User: The target is a response regulator transcription factor from Alphaproteobacteria.

Target sequence: MSVEQKTRVLVIDDDPLILELVSTLLGTLECTVVGSALNGAEGLVLFTEERPDLVLLDFMMPGLSGLETLKKMLEIEPKATVVMLTAVENSAVSDDCILAGAQDFIRKDLPPNDLARRLSDLVNKIRIA

Starting binder: DEEEILEKLAESLERFAEILERMRDDKVDEDELLAALRAFRRLVDVIAPVNPKLADAAIWFILYYVYGYREYRREKRAREEEEEQ

Co-folded model of the target and the binder:
Amino acid sequence: MSVEQKTRVLVIDDDPLILELVSTLLGTLECTVVGSALNGAEGLVLFTEERPDLVLLDFMMPGLSGLETLKKMLEIEPKATVVMLTAVENSAVSDDCILAGAQDFIRKDLPPNDLARRLSDLVNKIRIA
Amino acid sequence: DEEEILEKLAESLERFAEILERMRDDKVDEDELLAALRAFRRLVDVIAPVNPKLADAAIWFILYYVYGYREYRREKRAREEEEEQ
């Protein structure tokens, strides 16, 4: 495993426990966590500095919201792959994010095995591209 | 030093047990929890070259412990909202 073509992932969530959970899960996959942020503003800085292949972005954040952060990222890089992290299933929320350009959603309240499966599928899909 | 690593692992697990007991009284300090989790993750990195199976078990312990705590926190918030009505 000496090839350094791992998917480069940025994680943004205002819950430090989610950051620990998701980063630990990503550590078991063929990817590299290039940064993590507790808010959208720090996330945008890391986004421009690290130029990740994938952004996992919390929808519900105080201050600069997930939707606002998503829109700003896509203004900077229209081809960015941003997947939203959500604690709720709400078709109105998902519609707004899809219209703004999010690639997909992952429920962050899934049990660890199910969350690992969703992240693995996502990372593998992007790694080949 | 494998013996030192095992002692640190035991200490870390005792720390988590203490934090878990505080959940019964709704007195968990999340800063303490995060510090313990981060310390435990660093210990897993030391374990992995020496004992990969133990490192894997420790990783899944972290994942399920965090999941369990998050479920407790969600339930606590729901109780607090109900009591305010």

All structures here, and all verdicts on whether binding rises, falls or holds, are computed rather than measured.

What happens if the binder takes R to H at position 41, I to A at 59 and Y to E at 64?

Expert: The calculation disfavors this variant. H41 trades a salt bridge to target E20 for hydrogen bonds with E20 and the S23 backbone. E64 loses tyrosine's hydrogen bond to target N113 and most contact with P112, while A59, like isoleucine, only skims the target. No single swap can be blamed, and the starting design remains the baseline.

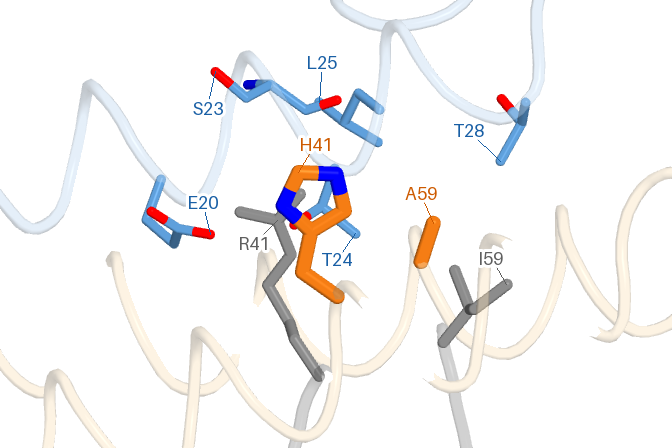
The swaps at 41 and 59 near target E20, S23, T24, L25 and T28, with old side chains gray, new ones orange and target residues blue. These views use one predicted model apiece and draw its polar contacts as dashes; some don't hold up in repeat predictions, and the text doesn't count them.

User: What about A to I at position 48, L to A at 63 and Y to E at 64?

Expert: This combination is predicted to be beneficial, and all three swaps enter the baseline. I48 reaches target T28, which alanine did not. A63 gives up target T24 and L25 but meets L21 and keeps P112, while E64 again loses the N113 bond. Binder L37 and V44 gain target L17 and T24, suggesting that the helices settle differently.

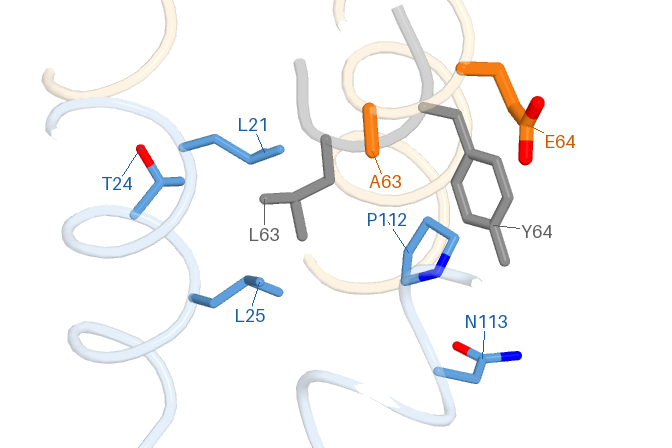
The swaps at 63 and 64 beside target L21, T24, L25, P112 and N113.

User: And R to F at position 38 with V to L at 44?

Expert: The pair is strongly disfavored by the calculation. Uncharged phenylalanine cannot keep arginine's salt bridge to target E20, and L44, though larger than valine, hardly reaches target T24. Either loss could matter.

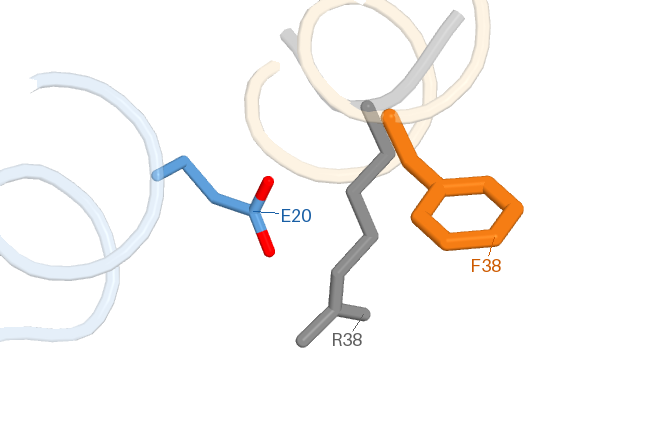
R to F at position 38, next to target E20.

User: How does R to A at position 73 fare alone?

Expert: It is predicted to be highly deleterious. The salt bridge to target D15 disappears, and binder V44 and I48 slip off target T24 and T28. This arginine probably helps hold the whole binder in position.

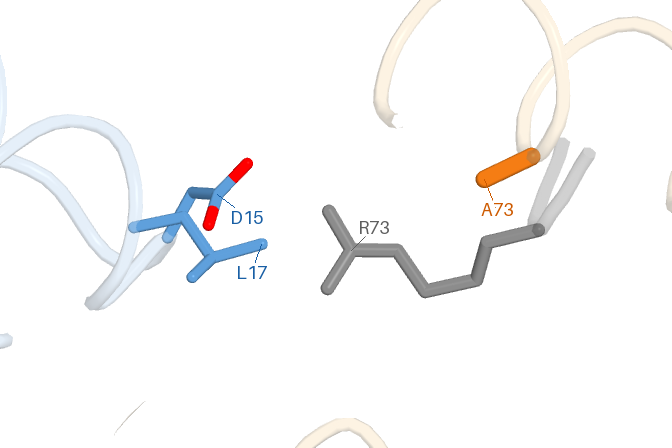
R to A at position 73, near target D15 and L17.

User: Suppose R goes to Q at both positions 38 and 70?

Expert: The calculation disfavors that. Q38 still rests against target E20, and Q70 touches target I18 and hydrogen-bonds to D15, but both arginines' salt bridges are gone. Polarity seems a poor substitute for positive charge opposite these acids.

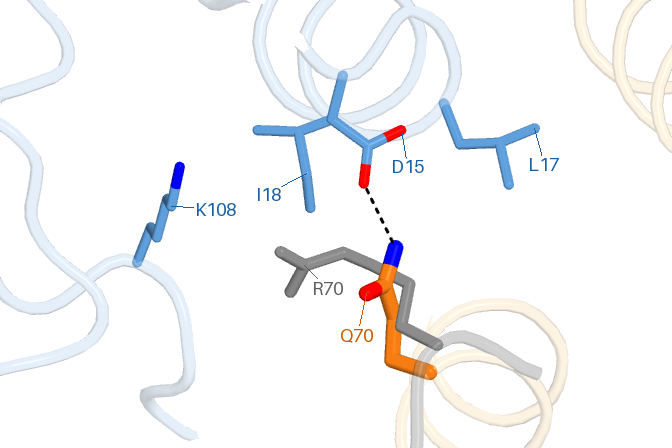
R to Q at position 70, with target D15, L17, I18 and K108.

User: What does R to H at position 41 do by itself?

Expert: Here it is favored by the calculation, so H41 joins the baseline. Histidine keeps arginine's contact with target S23 and T24, and replaces the E20 salt bridge with hydrogen bonds to E20 and T24. The compact ring may suit this polar patch, while binder R38 still supplies charge. The earlier setback involving H41 may reflect its companion swaps or the different baseline.

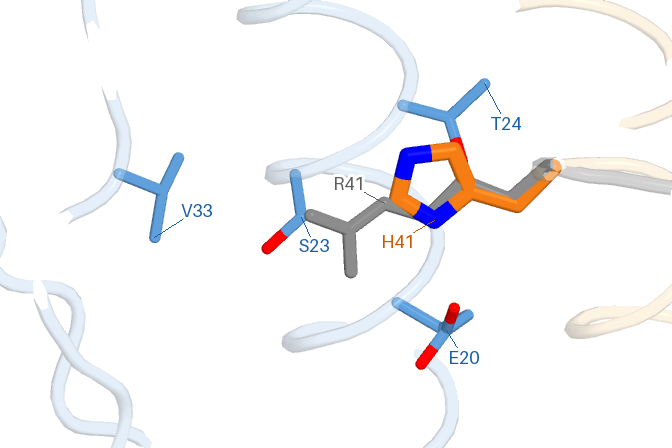
R to H at position 41, facing target E20, S23 and T24.

User: And E to A at position 81?

Expert: The swap is predicted to be neutral and is not kept. Neither residue makes lasting contact with the target from this end of the third helix.

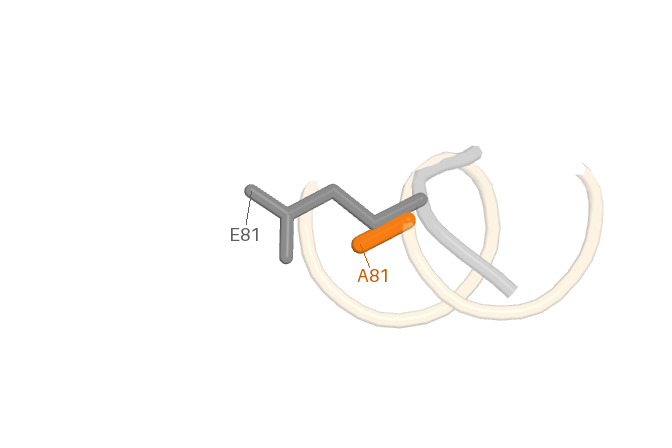
E to A at position 81, with no target residue close enough to draw.

User: What about F to Y at position 40, H to Y at 41 and Y to R at 69?

Expert: The calculation heavily disfavors them and cannot place the binder reliably. In the baseline, F40 grazes target T24, H41 hydrogen-bonds to E20 and T24, and Y69 lies against target L17. Extra bulk near T24 or a charge beside hydrophobic L17 could be responsible.

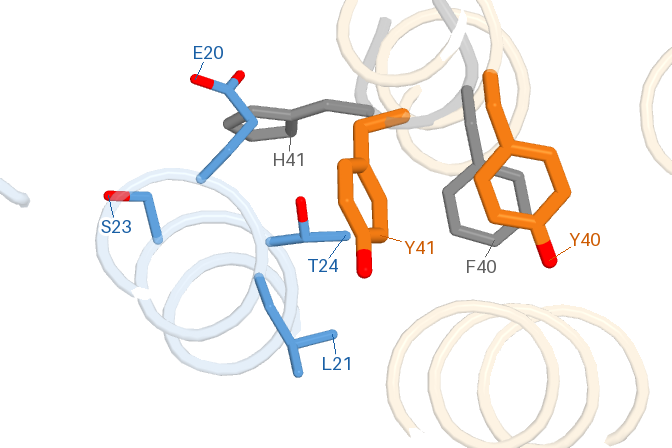
The swaps at 40 and 41, laid onto the baseline's pose near target E20, L21, S23 and T24.

User: How about K to E at position 53, D to T at 56 and I to A at 59?

Expert: Together they are predicted to be neutral, so the baseline stands. Position 53 stays off the target, and 56 still only brushes target T28. Alanine loosens isoleucine's hold on target T24 and L25, while binder W60 moves from target P112 to N113 and A116, perhaps compensating.

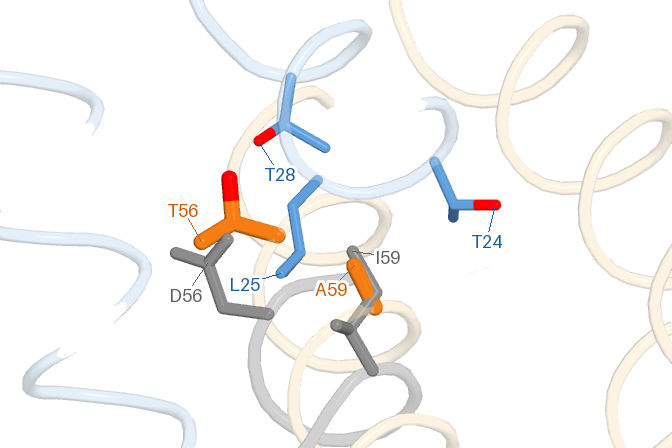
The swaps at 56 and 59, near target T24, L25 and T28.

User: And L to P at position 33, I to A at 59 and V to L at 66?

Expert: This variant is predicted to be severely deleterious, with no dependable binding arrangement. The original residues cover a hydrophobic stretch of the target: L33 meets L17, I59 meets T24 and L25, and V66 meets L21. Proline may disrupt the second helix, though its effect is not isolated.

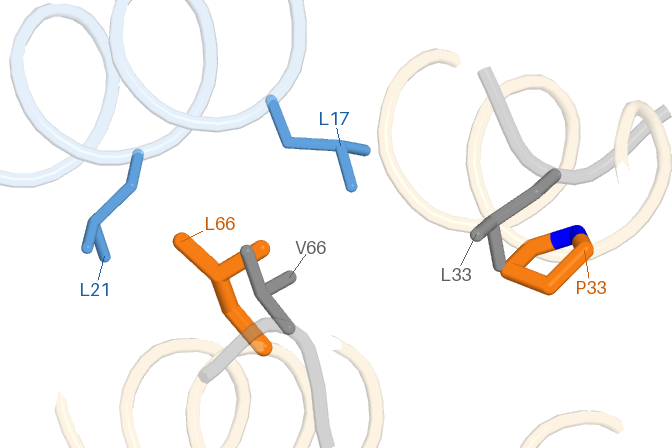
The swaps at 33 and 66, beside target L17 and L21.

User: What comes of L to I at position 34, H to A at 41 and Y to M at 67?

Expert: They are strongly disfavored by the calculation. I34 preserves contact with target P16 and L17, but A41 loses histidine's hydrogen bonds. Methionine lacks tyrosine's hydroxyl, forfeiting bonds to the backbone of target K108 and L110, and it only grazes L21. The lost polar contacts are plausible causes.

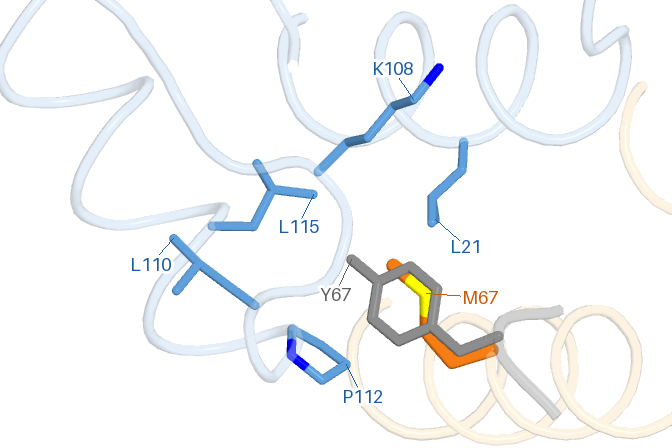
Y to M at position 67, among target L21, K108, L110, P112 and L115.

User: What about V to L at position 44, I to P at 59 and R to K at 73?

Expert: The predicted effect is highly deleterious. L44 and P59 lose snug contact with target T24, and proline may distort the third helix. Lysine keeps arginine's charge yet misses target D15, perhaps because it is shorter.

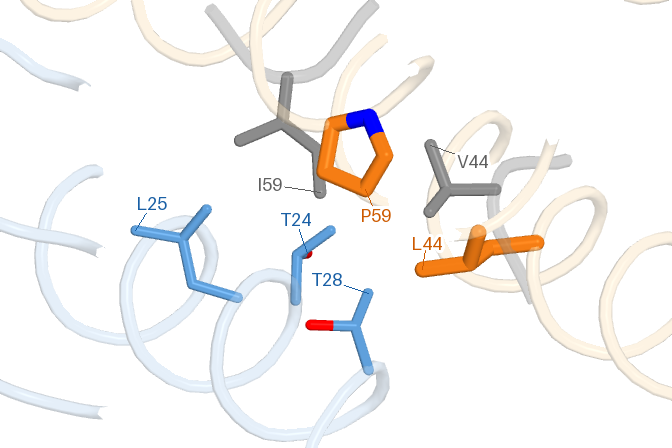
The swaps at 44 and 59, near target T24, L25 and T28.

User: And Y to H at position 67 alone?

Expert: It comes out neutral in the calculation and is not adopted. Histidine loses contact with target L21 and the backbone bonds to K108 and L110, merely brushing D109. The contacts do not explain this tolerance, which cautions against blaming the methionine variant on position 67.

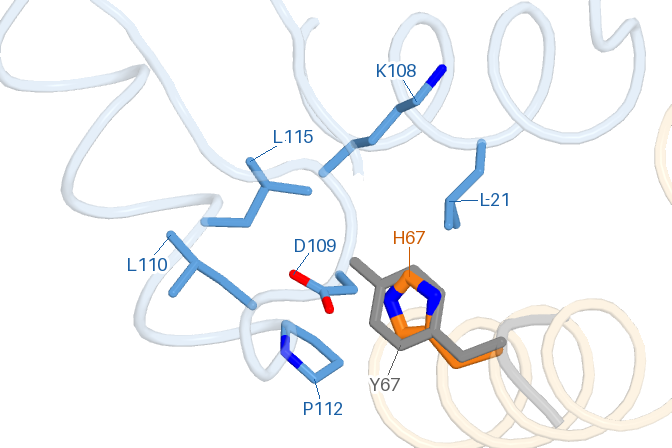
Y to H at position 67, with target L21, K108, D109 and L110.

User: How do L to I at position 9 and W to M at 60 fare?

Expert: The calculation favors the pair, and both pass into the baseline. Position 9 stays clear of the target. M60 keeps tryptophan's contact with target P112 and adds N113, while binder E30 now meets target L17 and lies near D15. Flexible methionine may fit better, but a contribution from I9 cannot be excluded.

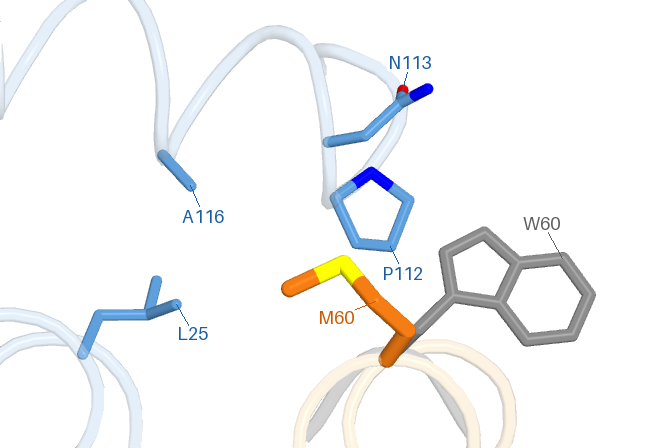
W to M at position 60, near target L25, P112, N113 and A116.

User: What about A to D at position 35 with I to A at 59?

Expert: That is predicted to be strongly deleterious. Position 35 touches the target in neither form. A59 weakens contact with target T24 and L25, and binder E30 and L37 leave target L17. Since A59 also appeared in a neutral variant, its cost may depend on context, or aspartate may destabilize the second helix.

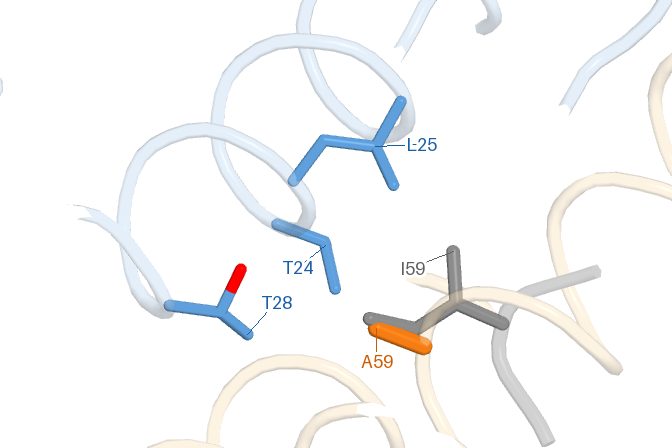
I to A at position 59, opposite target T24, L25 and T28.

User: And E to H at position 30 with E to A at 81?

Expert: The calculation disfavors this variant. H30 keeps contact with target L17 and removes a negative charge near target D15, so the contacts do not account for the decline. A81 remains off the target and was neutral earlier, which points tentatively to H30.

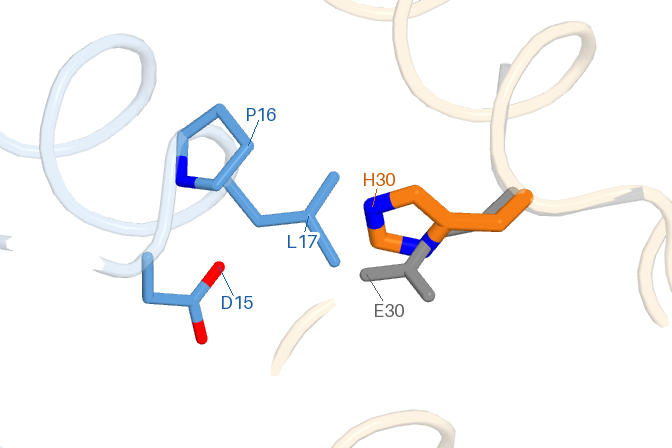
E to H at position 30, near target D15, P16 and L17.

User: Which design is best overall, and what does this target want?

Expert: The best carries I9, H41, I48, M60, A63 and E64, and is predicted to be far better than the start, with a confidently modelled interface.

Final binder: DEEEILEKIAESLERFAEILERMRDDKVDEDELLAALRAFHRLVDVIIPVNPKLADAAIMFIAEYVYGYREYRREKRAREEEEEQ

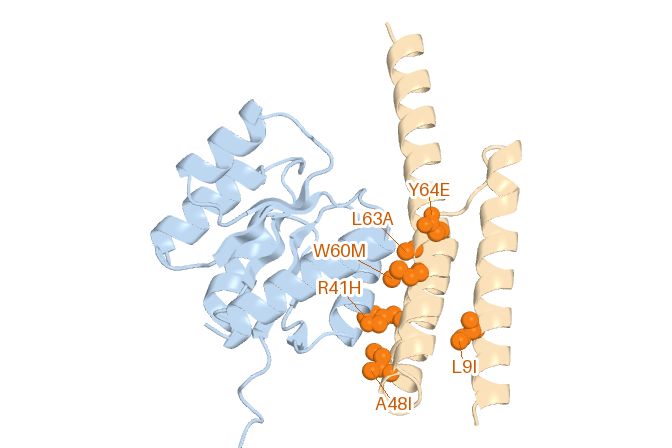
The final complex, with the target pale blue, the binder pale orange and changed side chains as orange spheres.

The predictions favor binder arginines facing the target's acids: R38 at E20, and R70 and especially R73 at D15. At binder position 41 they prefer histidine, hydrogen-bonding to target E20 and T24.

The modelled hydrophobic contacts place binder L33, L34, L37 and Y69 around target L17, A63 and V66 against L21, and F40, V44, I48 and I59 along T24, L25 and T28. Smaller side chains at binder 60, 63 and 64, near target P112, were favored within combinations. Binder 67 tolerates tyrosine or histidine, and 81 accepts alanine.

The predictions argue against removing those arginines and, with less certainty because the swaps came in groups, against leucine at 44, histidine at 30, trimming I59, or putting proline in the interface helices.